Student: How does a small helical binder grip a site where greasy strands and helices lie among charged side chains? The target is the biotin/lipoyl attachment domain-containing protein from Archaeoglobaceae.

Target sequence: MKYKVKVGDNEYEVEVSEISPMKFEVSVNGKKAVIEILEEEFKRIFKEVKAPSAEVEVKEIPKVEKAVAEGKEIKAEMSGTIVKVLVKEGDEVKSGQPVLILEAMKMENEVTSPFSGVVKEVRVKEGDRVSAGQTLVVIG

Starting binder: SPLSKFEALRKLKELFMELLANKVAFMYDKEAKGGYSSEEADAQYMRNVKDIFKKVRALNKMLEEQGYAELARRIMRIFKKLLQ

The predicted pose of the binder on its target:
Amino acid sequence: MKYKVKVGDNEYEVEVSEISPMKFEVSVNGKKAVIEILEEEFKRIFKEVKAPSAEVEVKEIPKVEKAVAEGKEIKAEMSGTIVKVLVKEGDEVKSGQPVLILEAMKMENEVTSPFSGVVKEVRVKEGDRVSAGQTLVVIG
Amino acid sequence: SPLSKFEALRKLKELFMELLANKVAFMYDKEAKGGYSSEEADAQYMRNVKDIFKKVRALNKMLEEQGYAELARRIMRIFKKLLQ
Repeated sequence: MKYKVKVGDNEYEVEVSEISPMKFEVSVNGKKAVIEILEEEFKRIFKEVKAPSAEVEVKEIPKVEKAVAEGKEIKAEMSGTIVKVLVKEGDEVKSGQPVLILEAMKMENEVTSPFSGVVKEVRVKEGDRVSAGQTLVVIG
Repeated sequence: SPLSKFEALRKLKELFMELLANKVAFMYDKEAKGGYSSEEADAQYMRNVKDIFKKVRALNKMLEEQGYAELARRIMRIFKKLLQ
């Protein structure tokens, strides 16, 4: 599927293809990355439904440029306001566990940890405004 | 004609891919600008996502009317988690 996406004054051509269940190849202006959806429920719901895409056998998966939430830092995926902080330094968290609630677009969204580990640092507090890409929590 | 459960799910998967495209484009634009997103970029992204969620809610309402309320709730959760 090809999309034309406006971001401020810029417009990007984005192509999204499903390589396998829970894996998508995304191309932005010809630059490619592979993105894996971490939510297992996605697979269960959409397993039998094919998205329109070219069926091309991939011999080798390109290096993942950046997953939505990778590394040990948990970053804001969009600008918004911190509604609630659900963890503190020293808390043990599991992959998929909510760590805070972010309000964006008049919706409260749970921000989850993609990592299991111990909270080393909480860099935000309730009421803080955050920008996309801003580190919110550090997992050790 | 009325959408089947399968047709509704197919359309929802397409909307999920559209949401992913918007998120990746937003992240790509921010990286190209040294990690900064302007108020205009944020506002445009918010408008794009809001438009997608309007369509998601419409399809989920159709699923609810067909007796699939729990499925509709799970789908909304999946869409919201992509924004995280």

Tutor: It has to cover nonpolar surface without burying unpartnered charges. The binder's first helix lies across the target's strands, the second reaches the loop around target G8, and the third meets target E41, F42 and I45. All structures and binding effects here are computed, not measured.

Student: What does the binder mutation L20->K do?

Tutor: It is computed to be unfavorable. Leucine sits against target F24, V26 and I35, and with lysine no reliable binding arrangement emerges. That greasy patch probably cannot compensate for burying a charge.

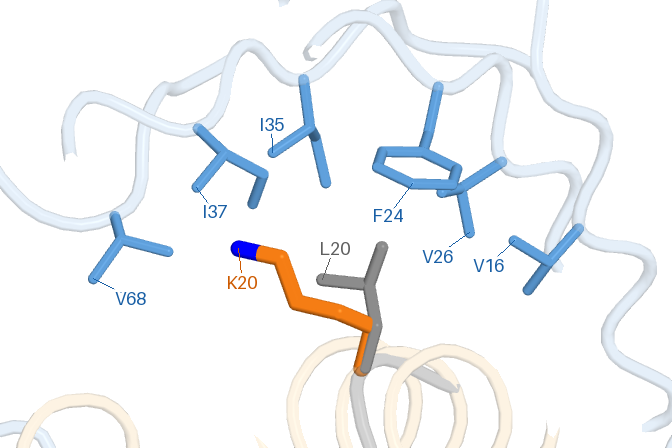
L20->K is overlaid on the earlier pose near target F24, V26 and I35, with the old side chain gray, the new orange and target residues blue. The close-ups each come from a single predicted structure, whose polar contacts are dashed; the discussion ignores those that don't recur across predictions.

Student: And F6->L/D29->E/L83->I?

Tutor: The predicted effect is neutral. Leucine only grazes target V49, which F6 rests on. The longer E29 keeps aspartate's hydrogen bonds to target N10 and Y12, and position 83 has no lasting target contact.

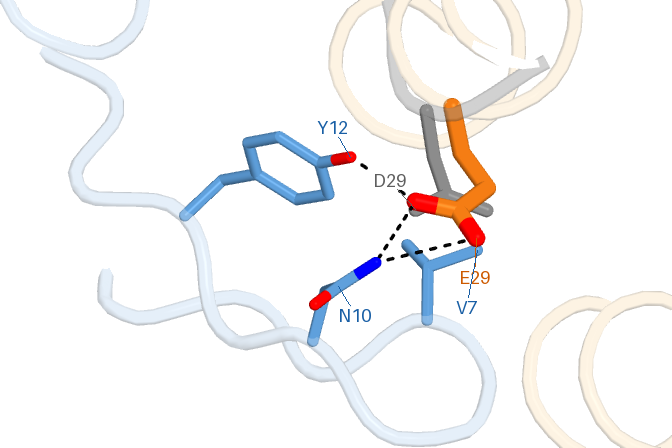
D29->E is shown with target V7, N10 and Y12.

Student: What about trimming with L12->A?

Tutor: Computed binding hardly changes. Alanine still touches target F46 as the binder shifts, so a large side chain seems unnecessary here.

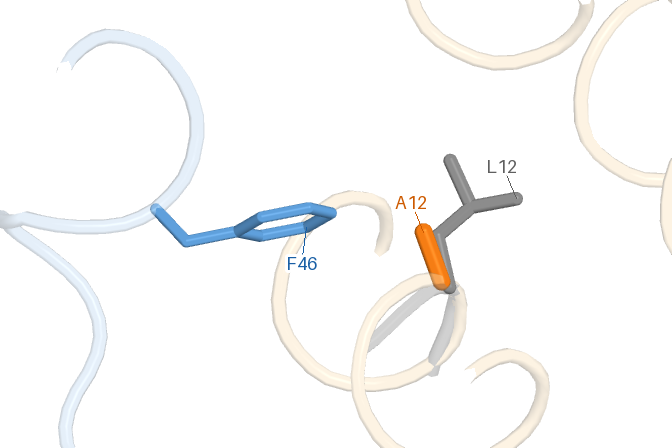
L12->A is shown beside target F46.

Student: How does E70->Y/R74->V fare?

Tutor: It comes out even in the prediction. Arginine's salt bridge to target E41 goes, but Y70 hydrogen-bonds to that glutamate and V74 lies against it and target I45. These changes may offset each other.

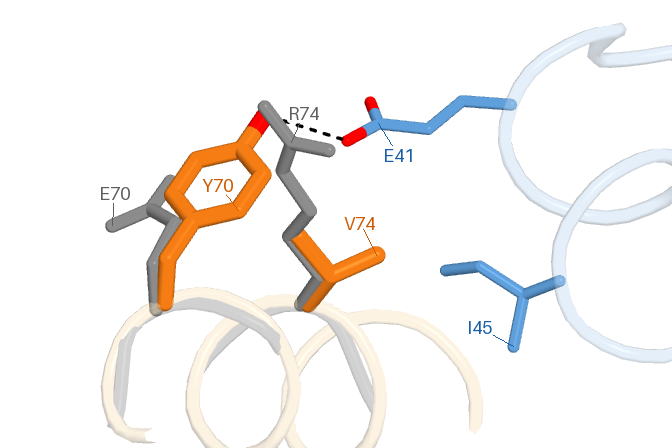
E70->Y/R74->V is shown with target E41 and I45.

Student: And F53->K, in the second helix?

Tutor: The computed result is about the same. Neither side chain steadily touches the target, although the binder shifts, exchanging some contacts elsewhere.

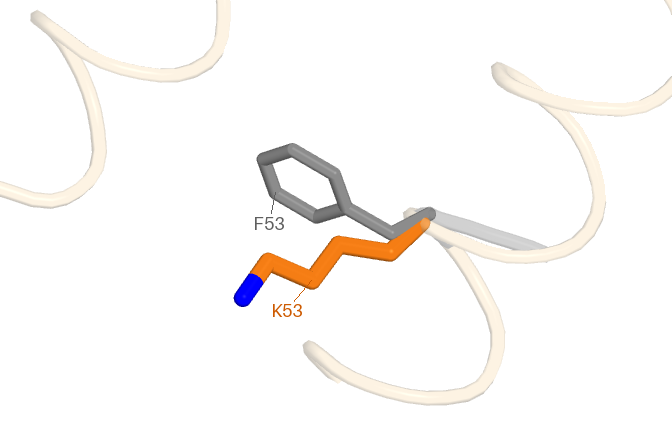
F53->K is shown with no target residue close enough to draw.

Student: What happens with M17->Q/D29->G/Q84->L?

Tutor: This step is computed to be unfavorable, and the binder's placement becomes uncertain. M17 normally covers target M1, V16 and F24, while D29 hydrogen-bonds to target N10 and Y12. A more polar glutamine or a glycine without a side chain could each do harm, but their effects cannot be separated. Q84 has no steady contact to lose.

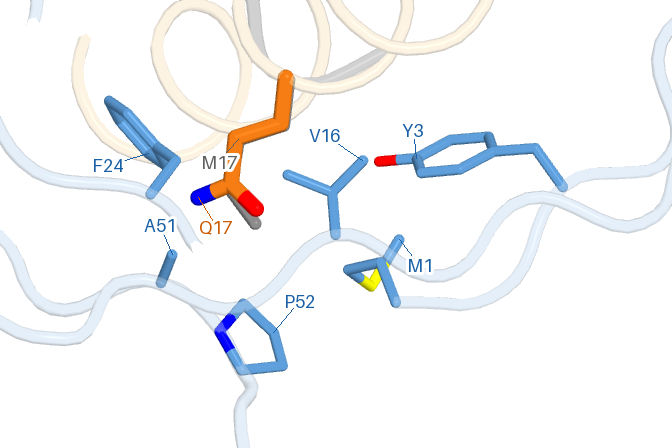
M17->Q is overlaid on the earlier pose near target M1, V16 and F24.

Student: What of K13->W/Y45->I?

Tutor: Predicted binding stays level. Tryptophan gives up lysine's salt bridge to target E18 and spreads over target F24, F42, F46 and K50, perhaps replacing charge pairing with packing. Position 45 stays off the target.

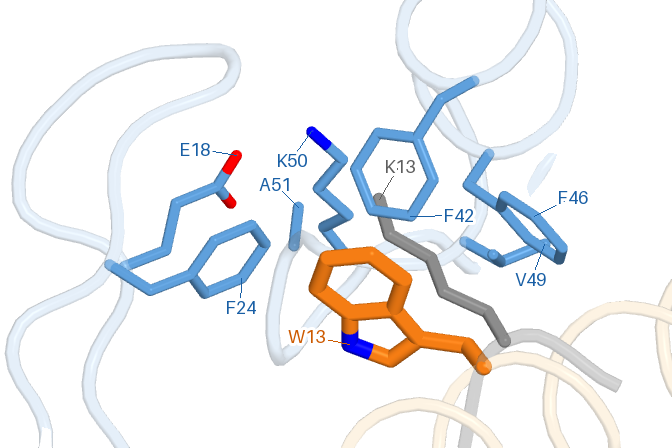
K13->W is shown with target E18, F24, F42, F46 and K50.

Student: And F16->L?

Tutor: That is computed to be favorable and gives the best design so far. Leucine keeps target F24 and I37 but lets go of F42. The binder resettles, with its K81 packing against target E39 and its L20 leaving target V26. A smaller, nonaromatic side chain may seat better, though the contacts alone do not explain the gain.

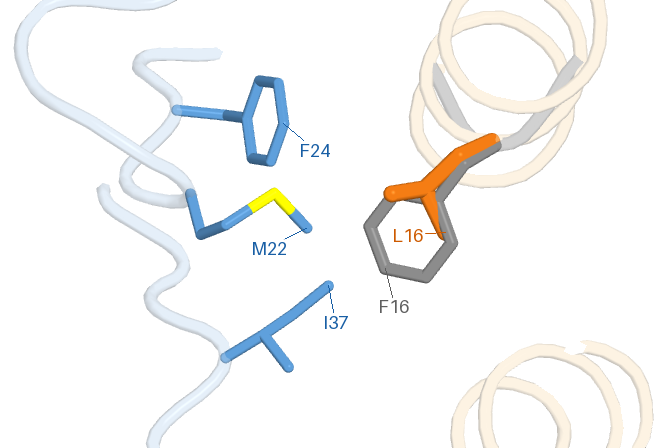
F16->L is shown with target M22, F24 and I37.

Student: From there, what does L16->I do?

Tutor: It makes no clear computed difference, so leucine stays. Isoleucine keeps target F24 and swaps I37 for F46, suggesting that either branching pattern fits.

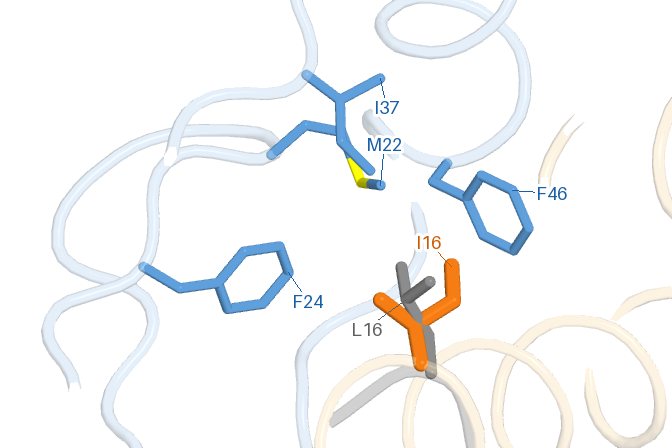
L16->I is shown with target M22, F24, I37 and F46.

Student: How about F6->M/E70->Y/L71->E?

Tutor: The trio is computed to be favorable, and all are carried forward. Flexible M6 reaches target E48 as well as V49. Y70 packs against and hydrogen-bonds to target E41, where the old glutamate offered a like charge and no steady contact. E71 still touches target I45, and binder R74 switches its salt bridge from target E41 to E39. No single mutation can take the credit.

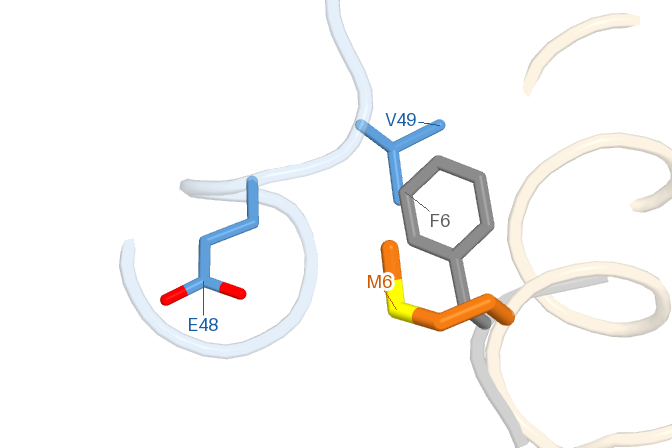
F6->M is shown with target E48 and V49.

Student: What comes of D29->E/E71->L/L82->A?

Tutor: Against the best design so far, it is computed to be strongly unfavorable. Positions 29 and 71 keep their partners, and A82 loses only a glancing touch on target I37. However, the binder shifts, pulling its L16 off target M22 and F42 and its I75 off target F46. That lost packing may be the cost, but which mutation causes it is unclear.

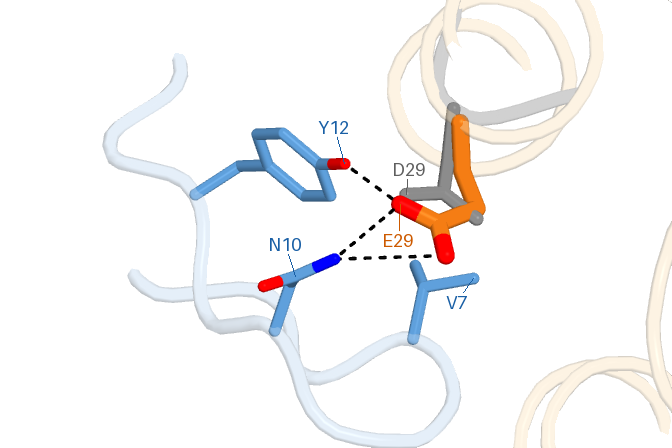
D29->E is shown with target V7, N10 and Y12.

Student: And Y28->E/A41->L?

Tutor: The computed effect is unfavorable. E28 keeps much of tyrosine's contact, including target Y12 and V28, and adds a salt bridge to target K31. L41 still meets target V7, but binder Q44 leaves target K6. Losing the ring or adding bulk could outweigh the new charge pair.

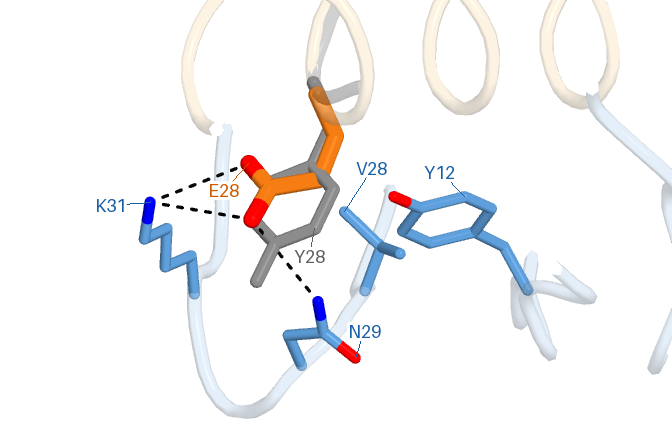
Y28->E is shown with target Y12, V28, N29 and K31.

Student: What does E14->I bring?

Tutor: No appreciable change is predicted. Glutamate only brushes target Y3, whereas isoleucine touches target P52 and hydrogen-bonds to Y3 through its backbone. Added contacts need not mean a gain.

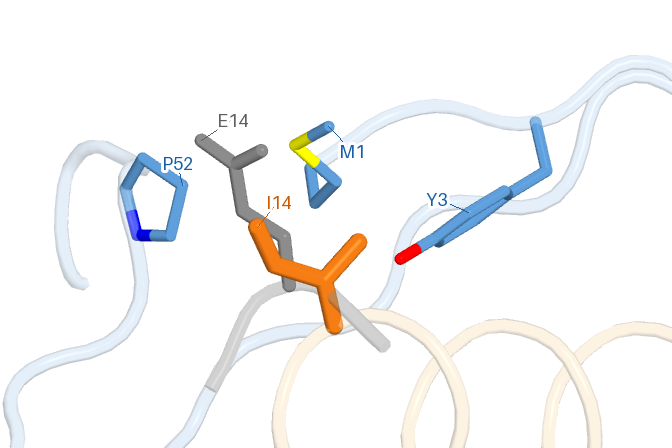
E14->I is shown with target M1, Y3 and P52.

Student: What about E14->D/M17->R/N48->R?

Tutor: Together they are computed to be unfavorable. D14 remains marginal, R48 hydrogen-bonds to the backbone of target K6, and R17 pairs with target E18. But R17 also puts a charge where methionine covers target Y3, V16 and F24, and binder Y28 loses its hydrogen bond to target N29. Either might contribute.

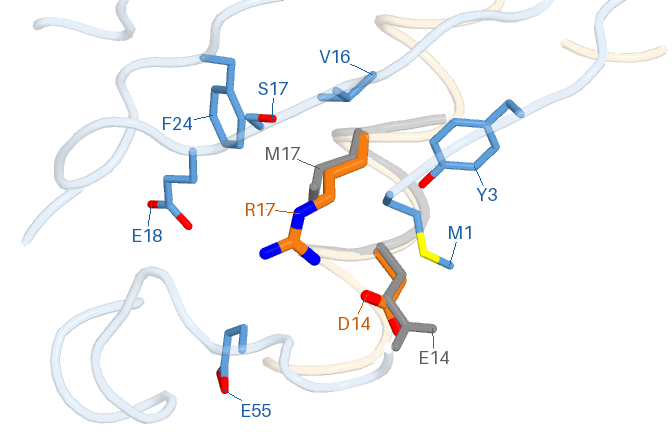
M17->R and E14->D are shown near target Y3, V16, E18 and F24.

Student: And L9->I/E14->Y/E40->W?

Tutor: This combination is computed to be unfavorable. I9 holds target I45 and F46 but loses V49, Y14 scarcely reaches target Y3, and W40 touches target G8 as glutamate does. Binder L16 and M17 also shed contacts, so poorer packing along the first helix is a plausible cause.

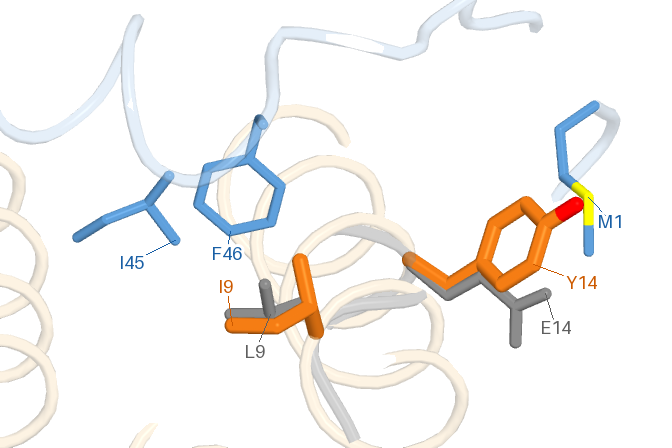
L9->I and E14->Y are shown with target M1, I45 and F46.

Student: How does A21->Q/Y70->K turn out?

Tutor: It is computed to be strongly unfavorable, leaving no dependable model of the complex. A21 nestles against target Y3 and V14, where glutamine may be too big and polar. The step also removes the tyrosine that engages target E41, so blame cannot be assigned.

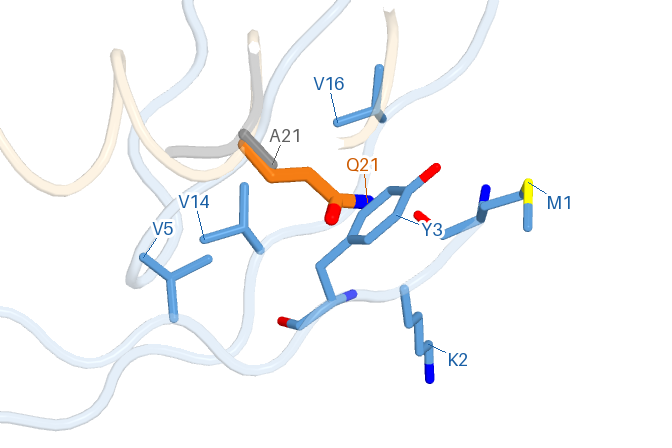
A21->Q is overlaid on the earlier pose near target Y3, V5 and V14.

Student: And E40->K/R74->V?

Tutor: The pair is computed to be favorable and is kept. E40 sits near the like charge of target D9, while lysine forms a salt bridge with it. V74 packs against target E41, F42 and I45, and binder R77 takes over the salt bridge to target E39. R74->V appears earlier in a neutral step, but in a different setting, so both mutations may matter here.

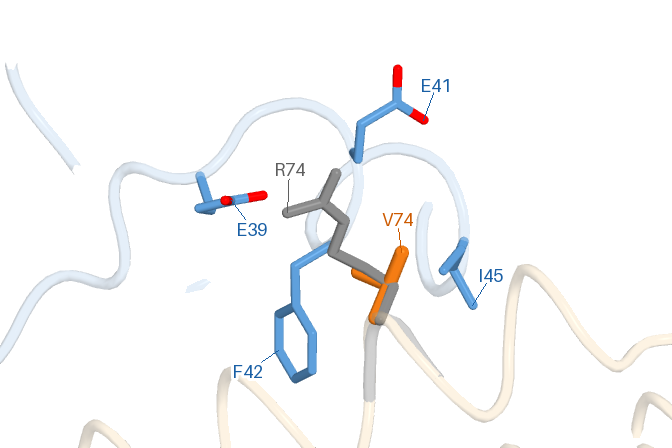
R74->V is shown with target E39, E41, F42 and I45.

Student: Which design is best overall?

Tutor: The one carrying F6->M/F16->L/E40->K/E70->Y/L71->E/R74->V. It is predicted to bind far better than the start, with a confidently modelled interface.

Final binder: SPLSKMEALRKLKELLMELLANKVAFMYDKEAKGGYSSEKADAQYMRNVKDIFKKVRALNKMLEEQGYAYEARVIMRIFKKLLQ

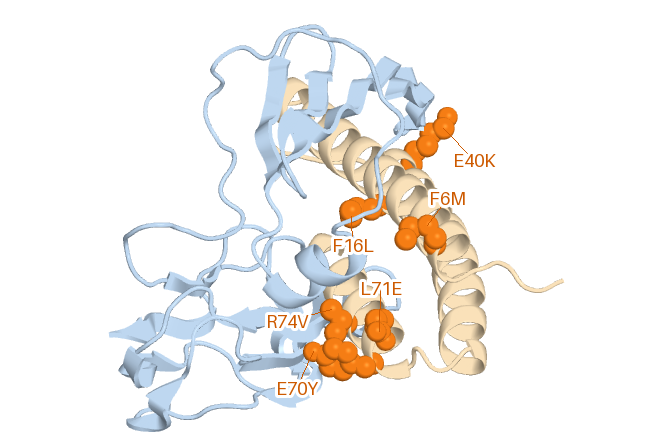
The final complex shows the target in pale blue, the binder in pale orange and side chains that differ from the start as orange spheres.

Student: So what does this target want from a binder?

Tutor: The predictions favor a nonpolar face on the first helix, with leucine or isoleucine at 16 and leucine at 20 over target F24 and its neighbors. These individually tested positions give the clearest evidence. Combined steps support keeping binder L9, M17, a small A21 and an aromatic Y28, plus an acid at 29 to hydrogen-bond with target N10 and Y12.

Around that core, the favored design places M6 by target V49, K40 against target D9, Y70 against target E41, and E71 and V74 on target I45. Binder positions 12 and 53 seem tolerant. The predictions argue against charge at 20 and, less directly, against polar replacements at 17 or bulk at 21. They also caution against trading a snug nonpolar contact for a salt bridge.